An arginine on one strand of the target, a bacterial CYTH domain-containing protein, hydrogen-bonded to the backbone of a 65-residue minibinder's tail, amid a mix of charged and hydrophobic side chains.

Target sequence: MIVACVKNLELKAELRDPNLARLICKQLKASRVGVIRQTDTYFNVMRGRLKRRESVVVERGVGSPEPIEYIFYERPDRIGARVSDYHIYTQEQVRERFGEQPLPVWLEVVKKRELYLYDSTRIHIDDVHDLGWYFEYEIILEERPNMENLNDLADRLRATFLPALGEPIASSYADLIAQANGLRADRAEEA

Starting binder: MARTLDVDALVEAIREAAKDGIPASDVLDELERQGVRISPELREEARRKFREYVNKNHGSRFALS

This is the structural model for those sequences.
Amino acid sequence: MIVACVKNLELKAELRDPNLARLICKQLKASRVGVIRQTDTYFNVMRGRLKRRESVVVERGVGSPEPIEYIFYERPDRIGARVSDYHIYTQEQVRERFGEQPLPVWLEVVKKRELYLYDSTRIHIDDVHDLGWYFEYEIILEERPNMENLNDLADRLRATFLPALGEPIASSYADLIAQANGLRADRAEEA
Amino acid sequence: MARTLDVDALVEAIREAAKDGIPASDVLDELERQGVRISPELREEARRKFREYVNKNHGSRFALS
Repeated sequence: MIVACVKNLELKAELRDPNLARLICKQLKASRVGVIRQTDTYFNVMRGRLKRRESVVVERGVGSPEPIEYIFYERPDRIGARVSDYHIYTQEQVRERFGEQPLPVWLEVVKKRELYLYDSTRIHIDDVHDLGWYFEYEIILEERPNMENLNDLADRLRATFLPALGEPIASSYADLIAQANGLRADRAEEA
Repeated sequence: MARTLDVDALVEAIREAAKDGIPASDVLDELERQGVRISPELREEARRKFREYVNKNHGSRFALS
């Protein structure tokens, strides 16, 4: 069975004004999918990032769980839009590639993701537990993408949402959580 | 006499309303208030097909990042 492989062009930033971002999505006529609570468990692996995602679609206060996904990716840490390679595994495929023993857990990221669709672009308004609000988009790449056109789209999306954004973010939520945990541990030792 | 719609018509209604930020359950409830018969099985199938539309082209169900 061939593993599902997806490339995207993605950007992440702090989100200063979630309501303005929602208004912008509405003005773009982006399709609002809903709110998903995602629990991402990251594992220690030799290269890249491997996470197990448990998703619960929340509607009218009622949670509906979705099938668990394992997501492997490699992404350069940089400011601005960058290309990421994703591989999506079932649990059995993870056992085949990474072994049958439980993988060592590094950390968890928990968030509520408000998801919008705009053509080939997924737009996220994220409330990340212990971190705060973040904005992100992912432009799903075709097999033979025209990167000039896609970079132009990425630039237009950034400019459109810029009034709602704060600082651009190069790292992953996992890295941000790890940094916050380190700071909390330092403060506890000083007390 | 109660109206019926096939699953594809229900999914199209959900997709169109999503452009205005209207949740799928609200769309289906409104159709029932208007006299459309929607069995629990049809409701679940319509919601499942909408999720498939969201995840087309082998992406994660709810974004990869």

Near that arginine, R53, the binder's F62 and L64 rested on hydrophobic patches, while its helices formed salt bridges elsewhere. All structures and effects on binding were computed from predicted interfaces, not measured. Each step mutated the best design so far, the incumbent, and only improvements were kept.

The first step changed Y to F at position 53, where the helix 3 tyrosine grazed target L117. The modeled complex suggested unchanged binding, and the incumbent stayed. The phenylalanine found no steady partner, and the hydroxyl seemed dispensable in this pose.

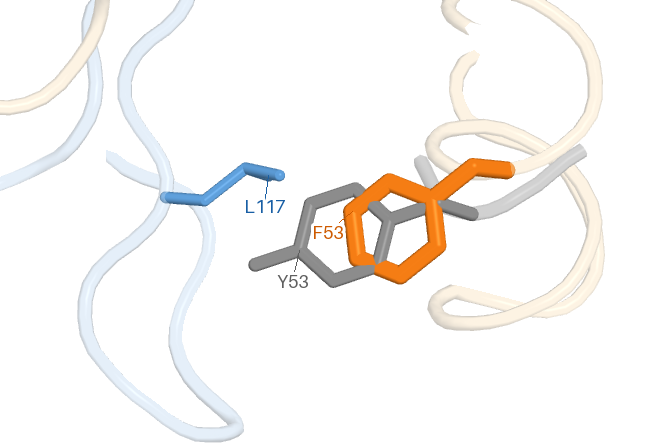
Y to F at position 53 near target L117, with the old side chain gray, the new orange and the target blue. Throughout, dashed lines are the polar contacts of just the one model drawn; the text follows the consensus of the predictions, so the two can differ.

Next, V to A at position 54 accompanied G to M at position 59. The valine touched target V33 and L117 and bonded through its backbone to R122; the loop glycine skimmed V6 and I88. With both in place, the binder was predicted to fall far short of the incumbent. No reliable pose emerged, and either lost packing or a crowded loop could have been responsible.

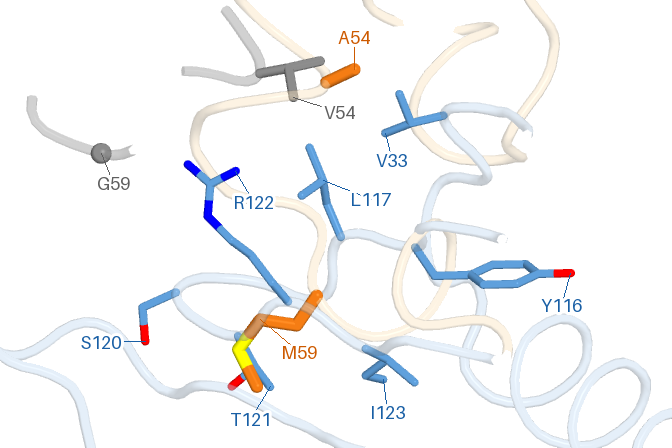
V to A at position 54 and G to M at position 59, overlaid on the earlier pose near target V33, L117 and R122.

S to D at position 60 replaced a loop serine hydrogen-bonded to target E69. The computed interaction lost strength against the incumbent. The pose was uncertain, perhaps because two carboxylates repelled each other.

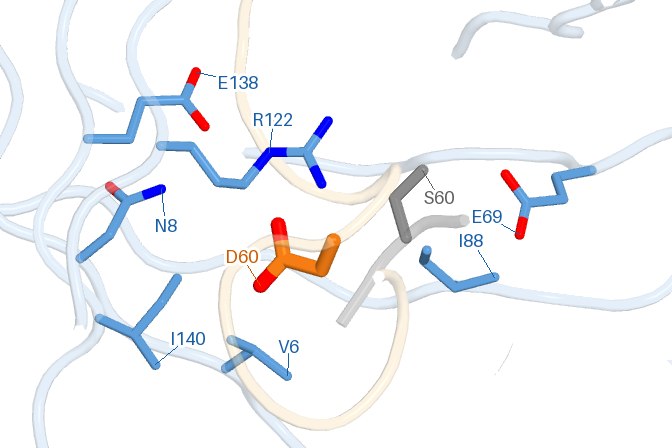
S to D at position 60 near target E69 and R122.

The next step examined A to G at position 63, where the tail alanine touched target H124 and bonded through its backbone to R53. Predicted binding was enhanced, and the mutation was kept. Glycine retained that bond, binder F62 gained a backbone bond to target R113, and binder L64 reached target I71. A smaller, more flexible residue probably let its neighbors settle.

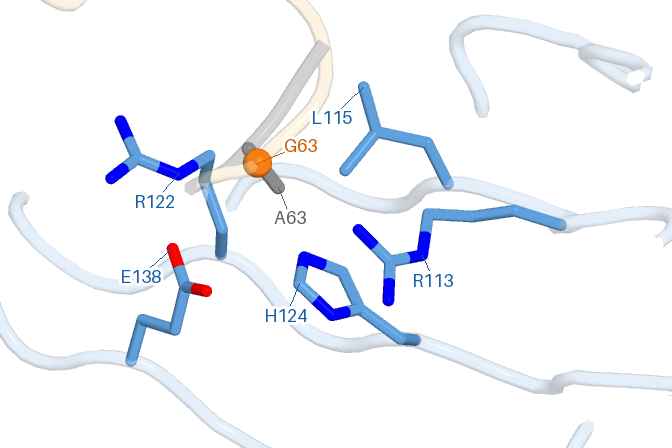
A to G at position 63 near target R113 and H124.

L to P at position 64 altered a leucine lying against target V6, I71, Y86 and I88, with backbone bonds to K51 and E138. In the calculation, it appeared to compromise binding. Proline lost target V6, I88 and E138, consistent with its shorter reach and missing amide hydrogen.

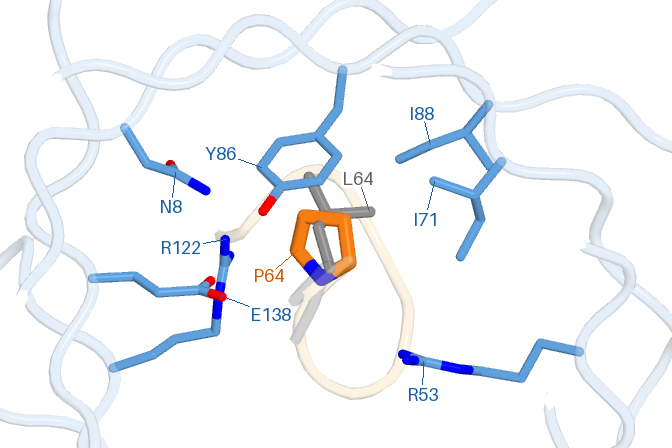
L to P at position 64 near target I71, Y86 and I88.

D to R at position 29 reversed a helix 2 charge paired with target R60. According to the prediction, the binder became worse at holding the target. It found no dependable placement, plausibly because arginine now faced arginine.

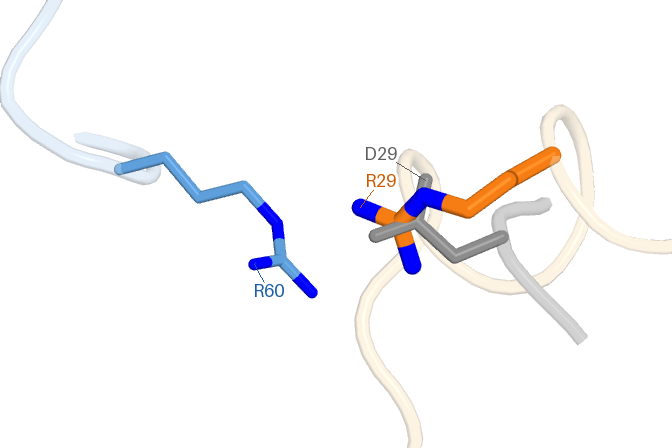
D to R at position 29 beside target R60.

D to S at position 20 and R to E at position 47 replaced the salt-bridge partners of target K29 and E59, respectively. The model suggested looser binding. Both bridges vanished, as did binder S25's contacts with target E59, so neither mutation could be singled out.

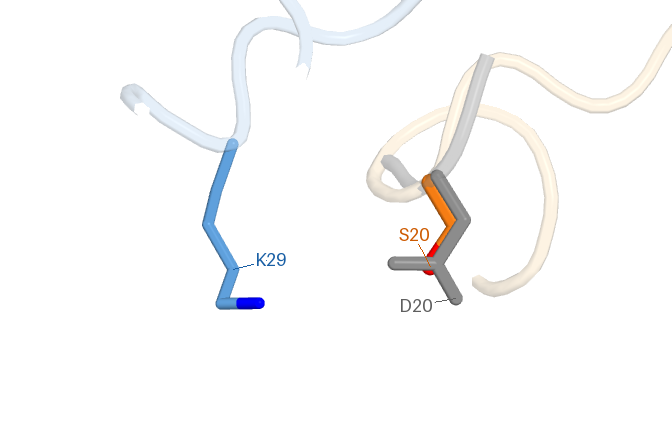
D to S at position 20 beside target K29.

K to F at position 19 changed a helix 1 lysine that brushed target K26, K29, A30 and S31. With phenylalanine in place, the binder was expected to underperform the incumbent by a wide margin. No clear pose formed, which the lysine's faint contacts did not explain.

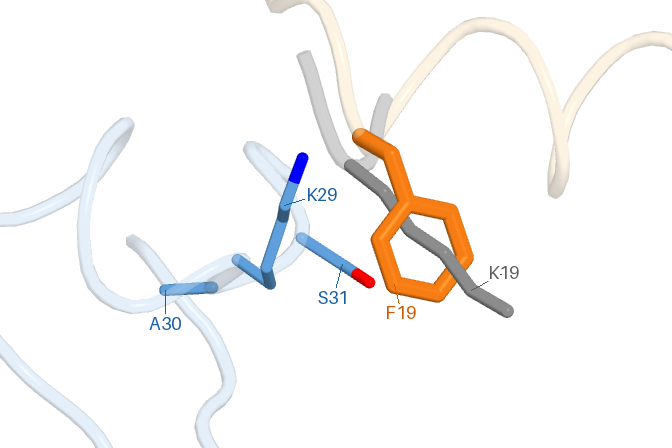
K to F at position 19 near target K29, A30 and S31.

R to N at position 51 replaced a helix 3 arginine paired with target E66. The modeled interaction gained strength, and this variant became the incumbent. The pose shifted, with the asparagine hydrogen-bonding to target S31 and touching L117. Helix 1 left target K29, S31 and R32 for E142 and N146, so the benefit probably involved the whole rearrangement.

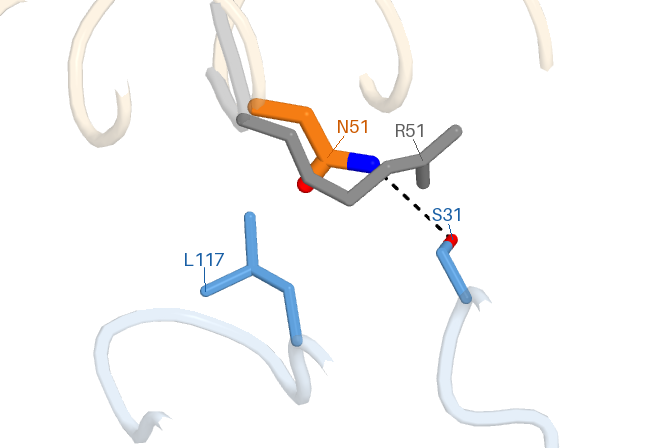
R to N at position 51 near target S31 and L117, with the old binder overlaid on the new pose.

K to P at position 19 was examined with S to I at position 65. The lysine now touched target E142 and shared a backbone bond with N146; the terminal serine bonded to E136 and, through its backbone, to R53, R113 and E138. Predicted binding was diminished. Proline kept target N146 but lost E142, while isoleucine lay against E10, Y86, H124, E136 and E138. Placing hydrocarbon among carboxylates may have been costly, though neither mutation was tested alone.

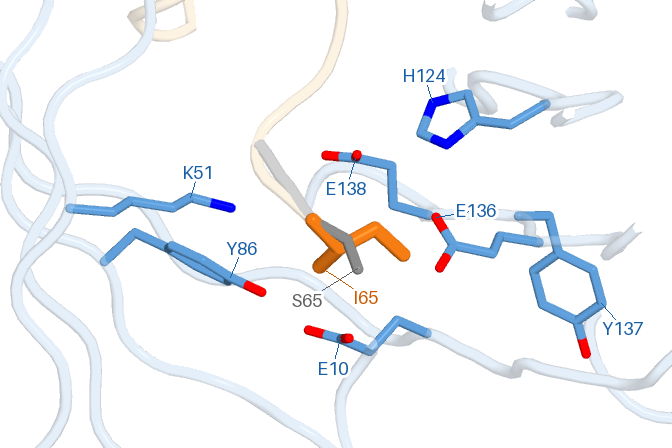
S to I at position 65 among target E10, E136 and E138.

K to Y at position 19 then came with P to S at position 23, replacing the same lysine and a loop proline that grazed target Y118 and D119. In the calculation, the pair appeared to compromise binding severely. No trustworthy pose remained to separate their effects.

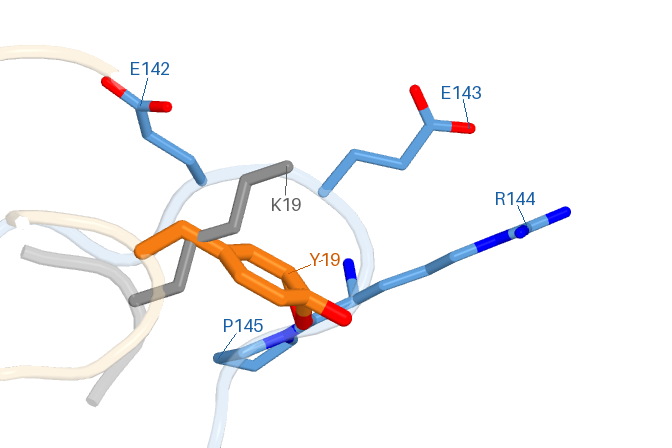
K to Y at position 19 beside target E142 through P145.

S to Y at position 60 replaced a serine whose backbone now bonded to target R122. According to the prediction, the binder held the target less well. Tyrosine met target V6 and I88 along with A4, but helix 1 returned to its earlier contacts. The added packing apparently did not repay the loss of target E142 and N146.

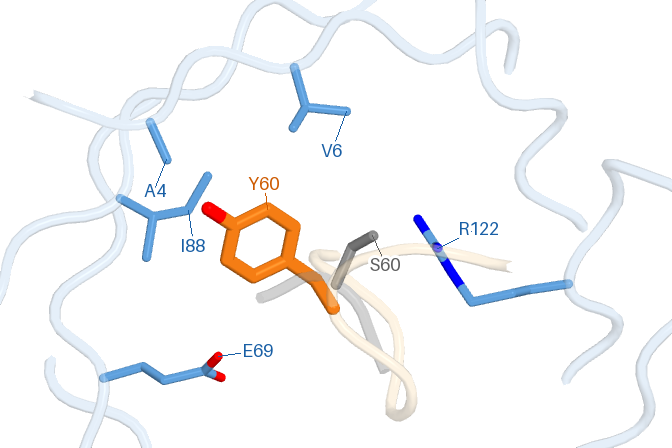
S to Y at position 60 near target A4, V6 and I88.

K to Y at position 19 was next made alone, at the contact with target E142 and N146. The model suggested far looser binding than the incumbent's. The pose was again unresolved, showing that tyrosine sufficed without the mutation at position 23. A flexible, positive side chain likely suited this surface better than a ring.

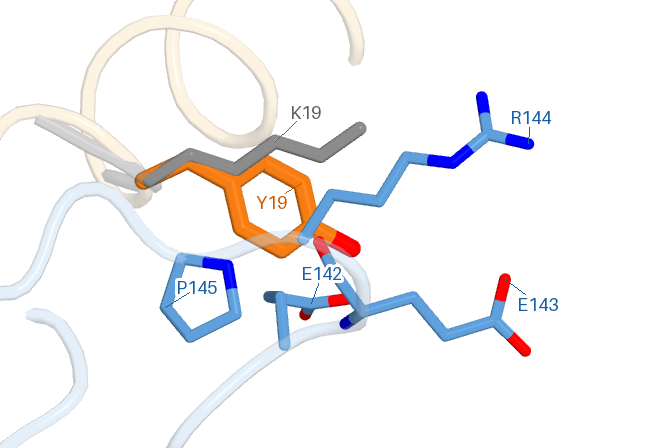
K to Y at position 19, overlaid on the earlier pose beside target E142 through P145.

G to Y at position 63 changed the glycine whose backbone bonded to target R53. With tyrosine in place, the binder was predicted to trail the incumbent badly. It could not be placed with confidence. Since glycine had also beaten alanine, space here was probably tight.

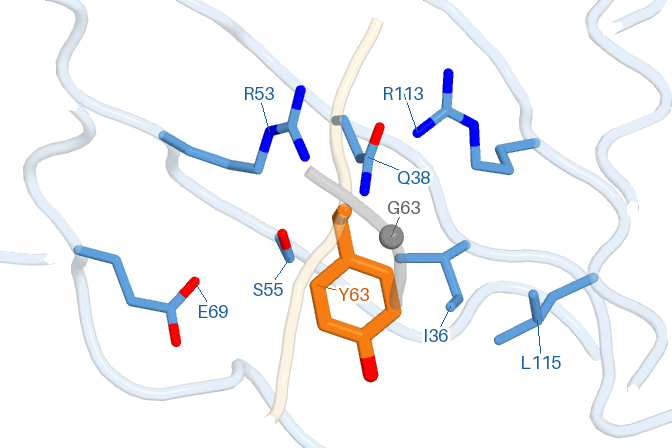
G to Y at position 63 near target R53, R113 and L115.

R to E at position 15 reversed the helix 1 charge paired with target E142. The computed interaction lost a great deal of strength. No settled pose appeared, consistent with a salt bridge turning into repulsion.

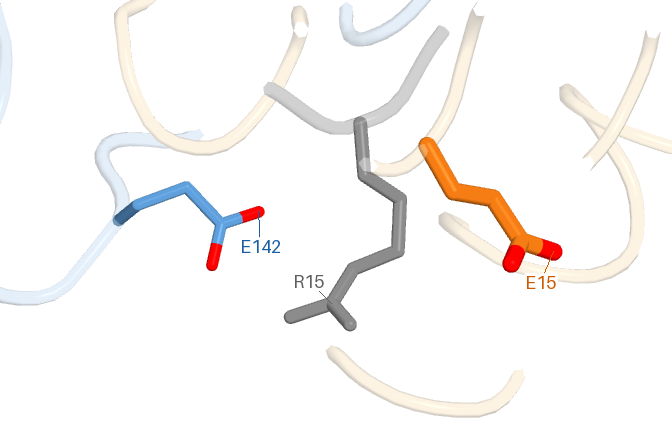
R to E at position 15 beside target E142.

Another step examined N to E at position 57, a loop residue in glancing contact with target V6 and I140. Predicted binding was reduced. Glutamate made no lasting contact, leaving the cause unclear.

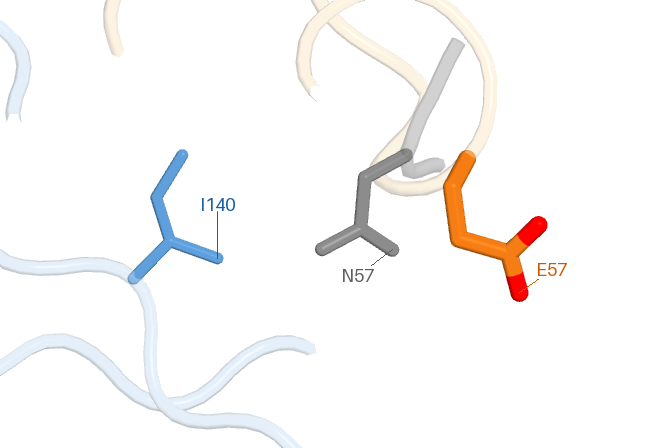
N to E at position 57 near target I140.

G to A at position 21 was paired with F to Y at position 50. The loop glycine skimmed target L150, L153 and R156, and the helix 3 phenylalanine rested on D119. In the calculation, the pair appeared to boost binding greatly, and both were kept. Alanine nestled against target N149, L150 and L153, while tyrosine touched both D119 and S120. A methyl beside leucines and a hydroxyl beside a polar loop could each have helped.

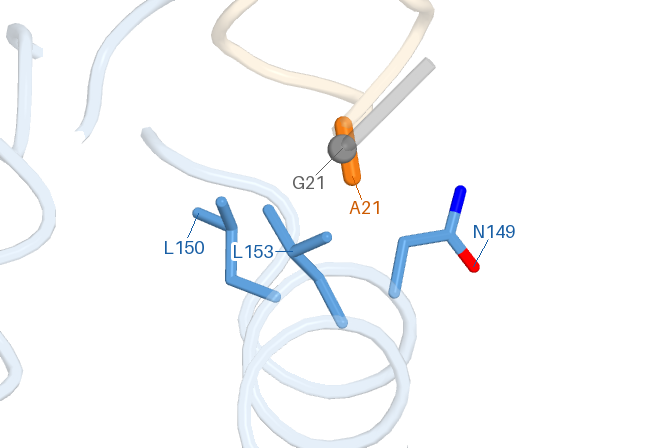
G to A at position 21 near target N149, L150 and L153.

The best design thus carried A21, Y50, N51 and G63, and was predicted to bind far better than the start, with a confidently modeled interface.

Final binder: MARTLDVDALVEAIREAAKDAIPASDVLDELERQGVRISPELREEARRKYNEYVNKNHGSRFGLS

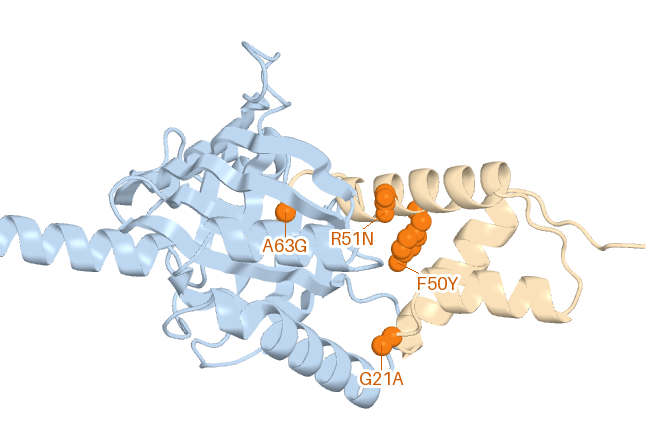
The final complex, with the target pale blue, the binder pale orange and side chains differing from the start as orange spheres.

The predictions favored a binder whose tail offered backbone hydrogen bonds to target R53, R113 and E138, with hydrophobic F62 and L64 flanking glycine at 63, and small polar serines at 60 and 65. On helix 1, they favored positive R15 and K19 beside target E142. Binder N51 supplied a short polar partner for target S31, and binder V54 packed against target S120 and I140. Together, binder A21 and Y50 suited the target's helical leucines and polar loop. The changes to avoid were reversed charges at salt bridges, aromatic rings at binder positions 19, 60 and 63, acids at 57 and 60, and proline at 64.